Target, an Imm1 family immunity protein from Burkholderia: MYADDFDGENEVATLDELIEFLGRKPAFNANNFTLTFEDDGFPQLNIFSKDEIAVVYYMDAGENFVSQGRSREVAVETFYENKLGGEVKLAKSCVVAKDEAIEAAKQFFSTRKRPDVLSWDEL

Starting design, a 93-residue minibinder: GKRITLELEFPDGTEFEATGVIVEDRSQTVTLRLIKPGPKPKPPALKNVKRASVKLPARMKDNEGVGMAFINRDDQTFVLPVRIKILEESDDN

The site lay mostly on the target's β-strands, where F48, Y57, M59 and V88 formed a hydrophobic surface together with loop residue F42. Polar target residues included D4, E9, N32 and E81. Binder strands 5 and 6 covered the hydrophobic surface with M68, F70, V79 and P81, while binder T77 paired its backbone with that of target K89. All structures and effects on binding described here came from a structure prediction model and should be read as plausible estimates, since none was measured.

Design 1 carried F70Y, and predicted binding was essentially unchanged. The phenylalanine had rested against target F48, E81 and V88. Tyrosine lost the V88 contact but hydrogen-bonded to target N32, while binder K55 exchanged its own bond to N32 for a salt bridge with target D4. These changes may have offset one another, and the starting design remained the running best.

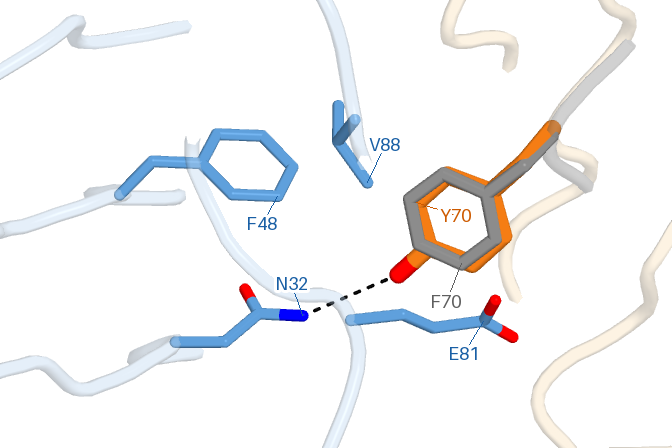
F70Y beside target N32, F48, E81 and V88, with the old side chain in gray, the new one in orange and target residues in blue. Throughout, dashed lines are the polar contacts of just the one model drawn; some don't hold up in repeat predictions, and the text doesn't count them.

Design 2, D25E/R83Y, was a poorer predicted binder. The longer glutamate lost the contact that D25 had made with target N82, and tyrosine found no lasting partner where R83 had grazed target F42. Binder A58 also lost contact with target E9. Neither mutation was kept.

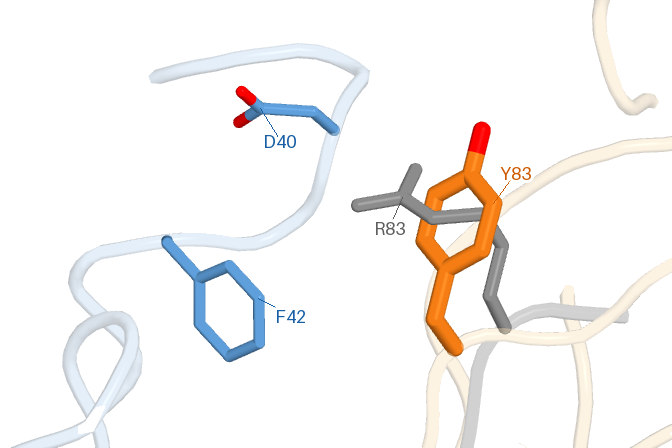
R83Y with target D40 and F42.

In design 3, R26N/A58Y was predicted to weaken binding. Binder R26 had formed a salt bridge with target D4, whereas the short, neutral asparagine only brushed target N82. Tyrosine met the same target residues as alanine, D4 and E9, so its bulk apparently did not compensate for the missing charge pair.

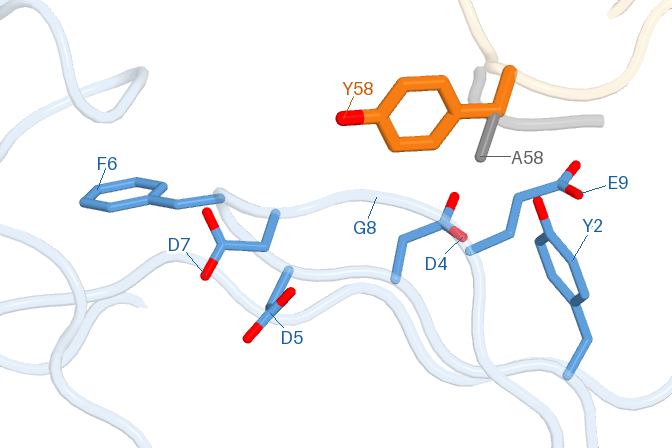
A58Y with target Y2 and the stretch from D4 to E9.

Design 4 introduced P11Q/F78H, and predicted binding improved. Proline had only skimmed target G62 and N64, but glutamine hydrogen-bonded to N64 and to the backbone of target D60. Binder D75 also gained a salt bridge with target K89. Position 78 had no stable target contact before or after, making glutamine the likelier contributor, although it was not tested alone. Both mutations entered the running best.

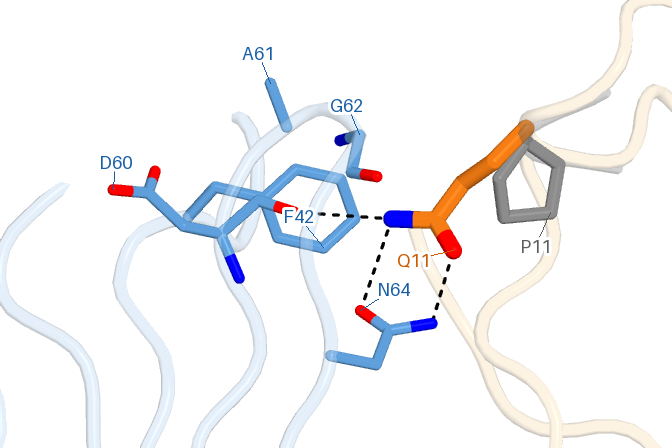
P11Q with target F42, D60, A61, G62 and N64.

Design 5, with E24I alone, was a much poorer predicted binder than the new running best. Glutamate had lain against target L84, whereas isoleucine made no lasting contact. Binder V23 took over at L84, and other contacts formed with target E81 and N82, but binder R26 lost its bonds to target D4 and D5, and binder S27 its bond to E81. The cost seemed to arise from this wider rearrangement.

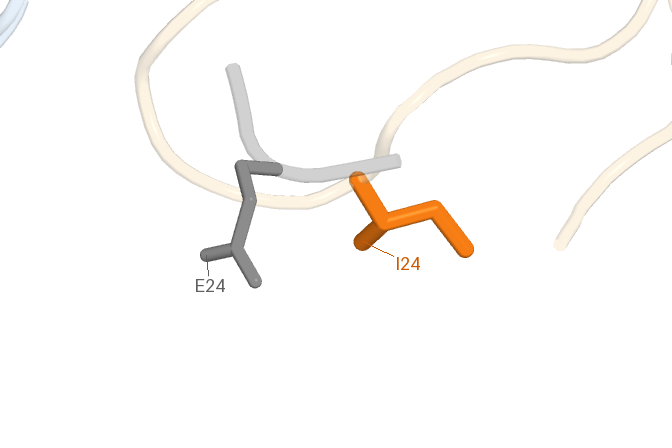
E24I, with the old binder laid onto the new pose and no target residue near enough to draw.

With Q11R/A58S in design 6, predicted binding was greatly reduced. Arginine leaned on target F42 and A61 without reproducing the glutamine's hydrogen bonds. The new serine and binder R59 both engaged target D4, while binder R26 let go of target D4 and D5. Either disturbance could have accounted for the decline.

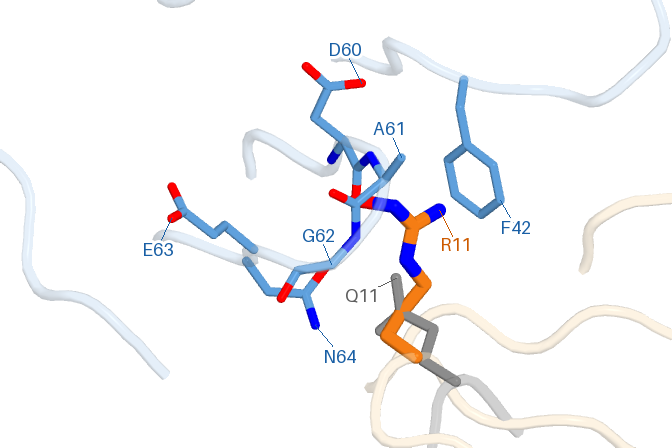
Q11R with target F42 and the segment from D60 to N64.

Design 7 combined E24P/P81S, which was predicted to weaken binding sharply. Binder E24 had contacted target L84, and binder P81 had nestled among target F42, M59 and N64. The variant could not be placed reliably on the target, so its contacts were unknown. Proline may have distorted binder strand 2, and serine would have offered less nonpolar surface at position 81.

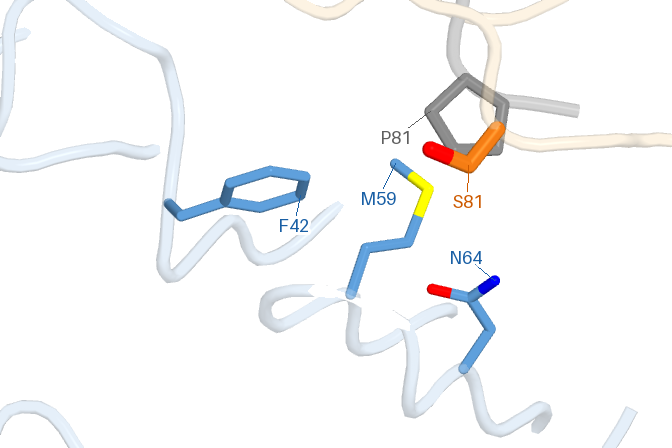
P81S with target F42, M59 and N64.

Design 8, K55R/T77Q, was a far poorer predicted binder. Lysine had hydrogen-bonded to target N32 and the E81 backbone, while threonine had lain along target V88 and K89 and bonded to the K89 backbone. No dependable binding mode emerged. The β-branched threonine may have suited this strand pairing better than a flexible glutamine, but its role could not be separated from that of the lysine.

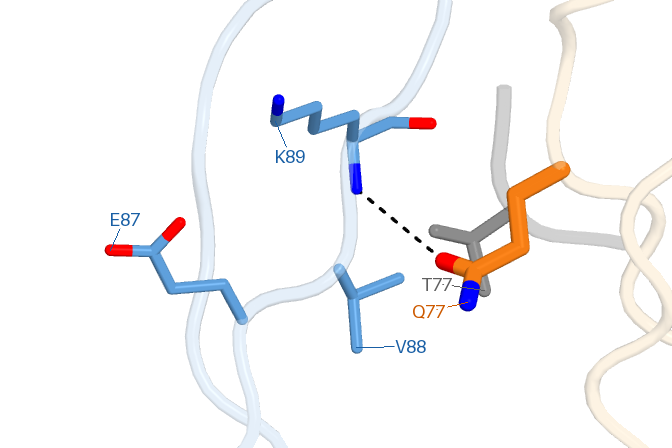
T77Q with target E87, V88 and K89.

In design 9, R26T/F70M reduced predicted binding. Threonine touched target D7 in place of the arginine's bonds to target D4 and D5. Methionine retained the ring's contacts with target F48 and E81 but not V88. Binder Q11 and S27 also lost hydrogen bonds, to target D60 and E81 respectively, so both polar and hydrophobic losses may have contributed.

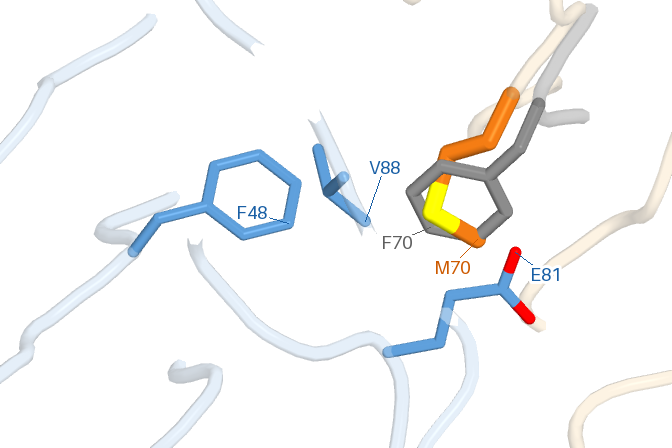
F70M with target F48, E81 and V88.

Design 10 carried only P81Y and was predicted to bind much more weakly. The proline's fit against target F42, M59 and N64 gave way to an uncertain placement of the whole binder. Because this mutation stood alone, it implicated position 81 directly, and suggested that the space suited a compact ring and could not accommodate a large aromatic one.

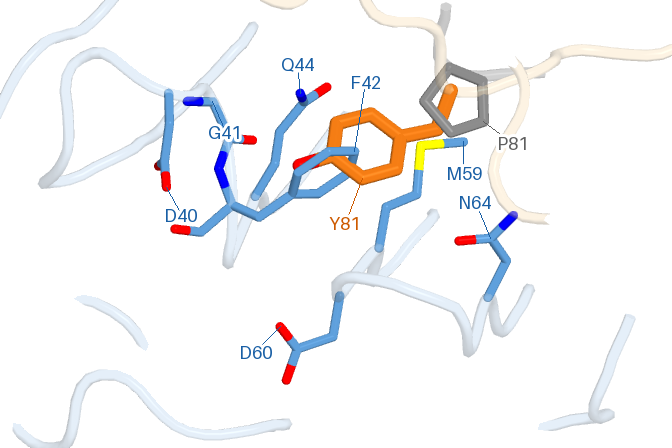
P81Y laid onto the earlier design's pose, with target residues including F42, Q44, M59 and N64.

Design 11 contained V79P/P81S, and predicted binding fell steeply. Valine had sat against target F48 and Y57, beside the patch covered by binder P81. The resulting complex was too uncertain for contacts to be assigned. Proline lacks the backbone NH used in strand pairing, so it may have disrupted binder strand 6, compounding any packing lost with serine.

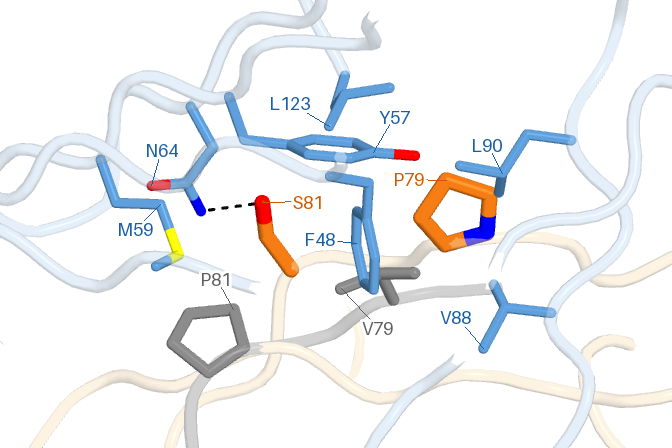
V79P/P81S with target residues including F48, Y57, M59 and N64.

In design 12, T77R/V79F was predicted to weaken binding severely. Both mutations put large side chains where small β-branched ones had met the target, at V88 and K89 for threonine and at F48 and Y57 for valine. Crowding was a plausible cause, though there was no trustworthy model of the complex to confirm it.

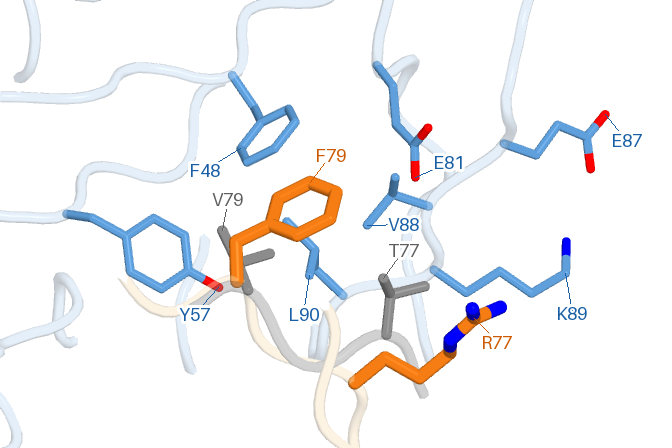
T77R/V79F with target residues including F48, Y57, V88 and K89.

Design 13, R26K/N72L, was a poorer predicted binder. Lysine preserved the positive charge but only grazed target G8, losing the bonds to target D4 and D5. This suggested that arginine's reach and forked guanidinium group mattered beyond charge alone. Leucine made no stable contact where asparagine had lightly touched target E87, and its share of the effect was unresolved.

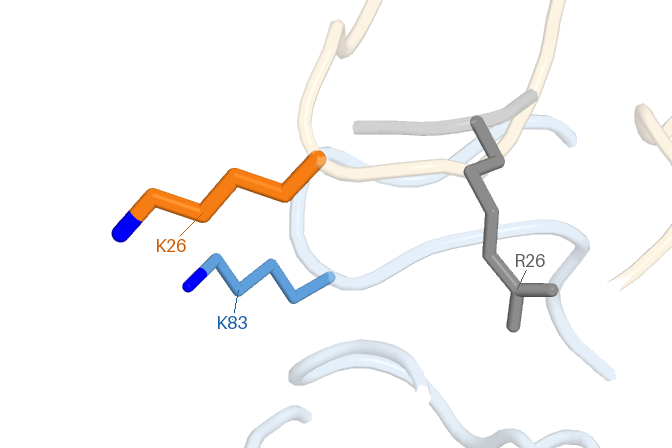
R26K with target K83, the old binder laid onto the new pose.

Design 14 paired Q11N/F70Y, and predicted binding was much reduced. The shorter asparagine still bonded to target N64 but no longer to the D60 backbone. Tyrosine again replaced binder K55 at target N32, and K55 turned to target D4, but this time binder R26 lost its hold on D4 and D5. The neutral result of design 1 pointed toward Q11N or the combination, although F70Y had been tested there in a different background.

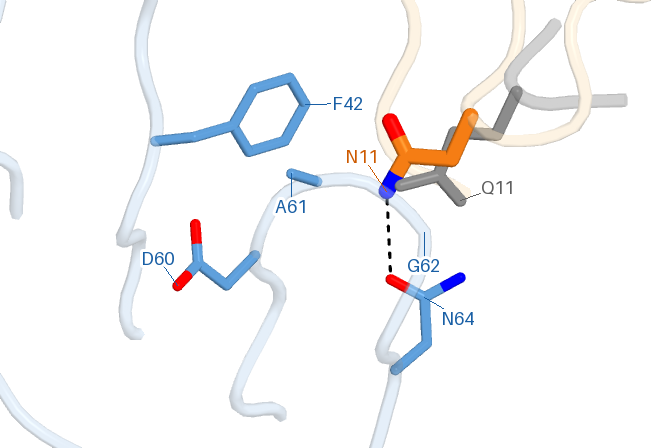
Q11N with target F42, D60, A61, G62 and N64.

With T77Q/P81T, design 15 was a much poorer predicted binder. The mutations altered both the residue paired with target K89 and the one seated against target F42, M59 and N64, and the binder found no well-defined position. T77Q had also appeared in design 8, but in neither case was its own effect isolated.

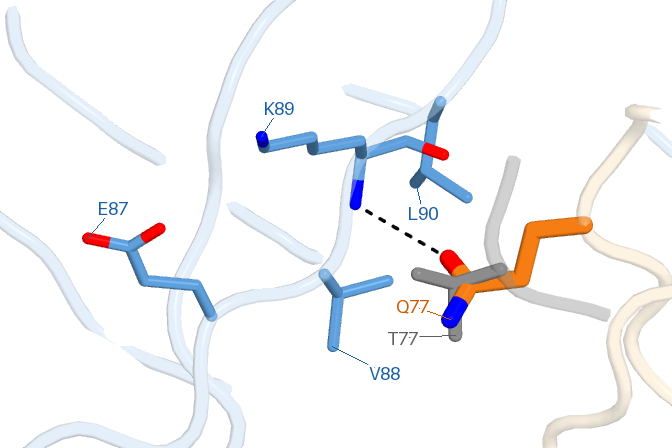
T77Q with target E87, V88, K89 and L90.

In design 16, K55H/T77M was predicted to weaken binding greatly. No reliable arrangement was obtained, leaving the explanation to chemistry. Histidine might not have reached target N32 and E81 as lysine had, and methionine lacked the threonine hydroxyl able to bond to the backbone of target K89. Design 4 remained the running best.

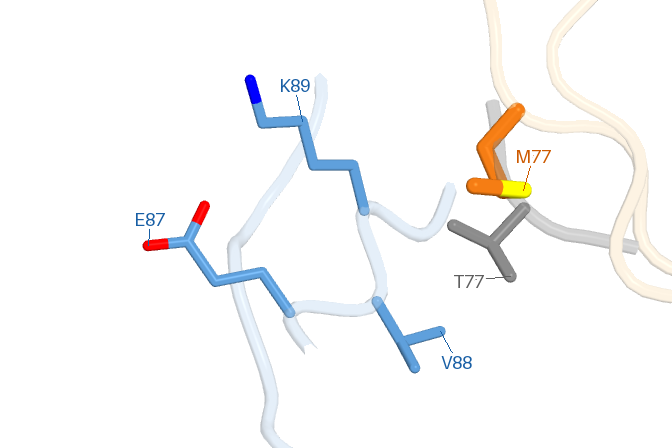
T77M with target E87, V88 and K89.

Design 17 added S53R, which was predicted to strengthen binding. Serine had hydrogen-bonded to target E81. Arginine formed a salt bridge with that carboxylate, lay against target E81 and G86, and bonded to the backbones of target G86 and E87. Its length and charge appeared well matched to this acidic region. Binder Q76 also gained contact with target V76, while binder R26 lost its bond to target D5 but kept D4. This became the running best.

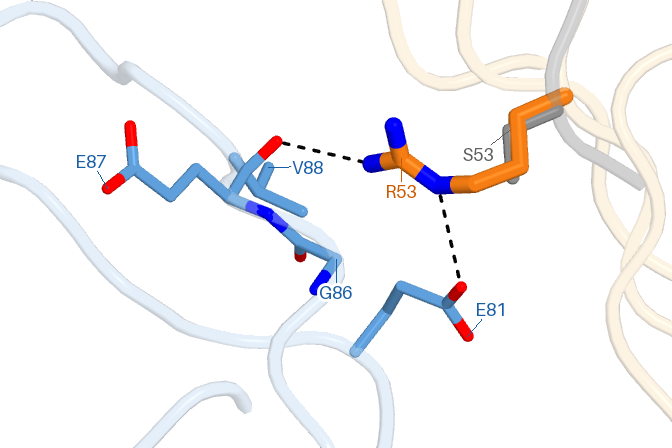
S53R with target E81, G86, E87 and V88.

Design 18, R51G/Q76L, was a better predicted binder than design 17. Glutamine had touched only target V76, whereas leucine also reached target L90 and A91, as might be expected of a nonpolar side chain beside a nonpolar patch. Position 51 had no lasting target contact as either residue, and binder V66 lost contact with target G41. Leucine was the more evident explanation, but was not tested separately. Both mutations were kept.

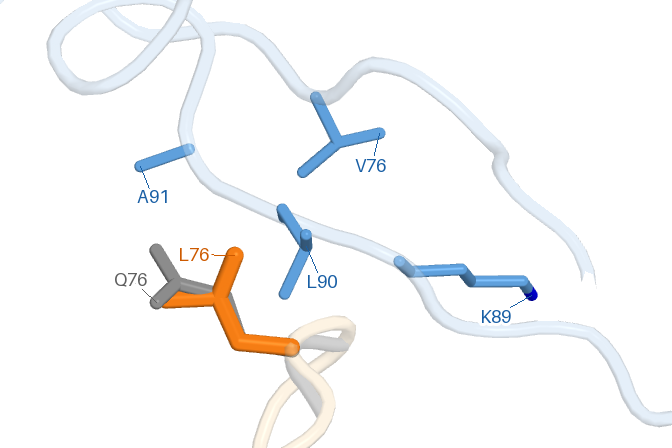
Q76L with target V76, K89, L90 and A91.

The best design overall was design 18, which carried P11Q/R51G/S53R/Q76L/F78H. It was a far better predicted binder than the starting design, and its interface was modelled with confidence.

Final sequence: GKRITLELEFQDGTEFEATGVIVEDRSQTVTLRLIKPGPKPKPPALKNVKGARVKLPARMKDNEGVGMAFINRDDLTHVLPVRIKILEESDDN

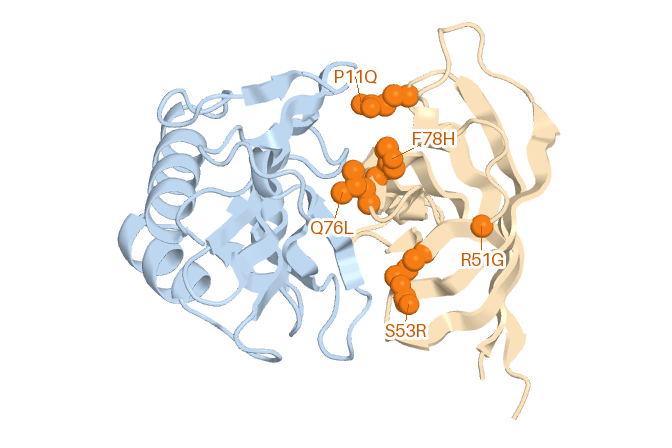
The whole final complex, with the target in pale blue, the binder in pale orange and side chains that differ from the start as orange spheres.

For this target, the predictions favored a closely fitting core on binder strands 5 and 6. Binder T77 paired with target K89, binder V79 covered target F48 and Y57, and binder P81 fitted against target F42, M59 and N64. Every design that altered these compact residues was predicted to bind much more weakly, although only P81Y was tested alone. Binder position 70 was best left aromatic over target F48, with tyrosine offering no advantage over phenylalanine. A leucine at binder position 76 appeared to extend the nonpolar contact to target L90 and A91.

Around that core, the predictions favored polar side chains long enough to reach specific partners: glutamine at binder position 11 for target D60 and N64, arginine at 53 for target E81, and arginine at 26 for target D4. They also supported keeping binder E24 beside target L84 and, less directly, binder K55 beside target N32. They argued against added bulk at binder positions 77, 79 and 81, new prolines within strands, and changes that separated binder R26 from target D4, a loss seen only in poorer predicted binders.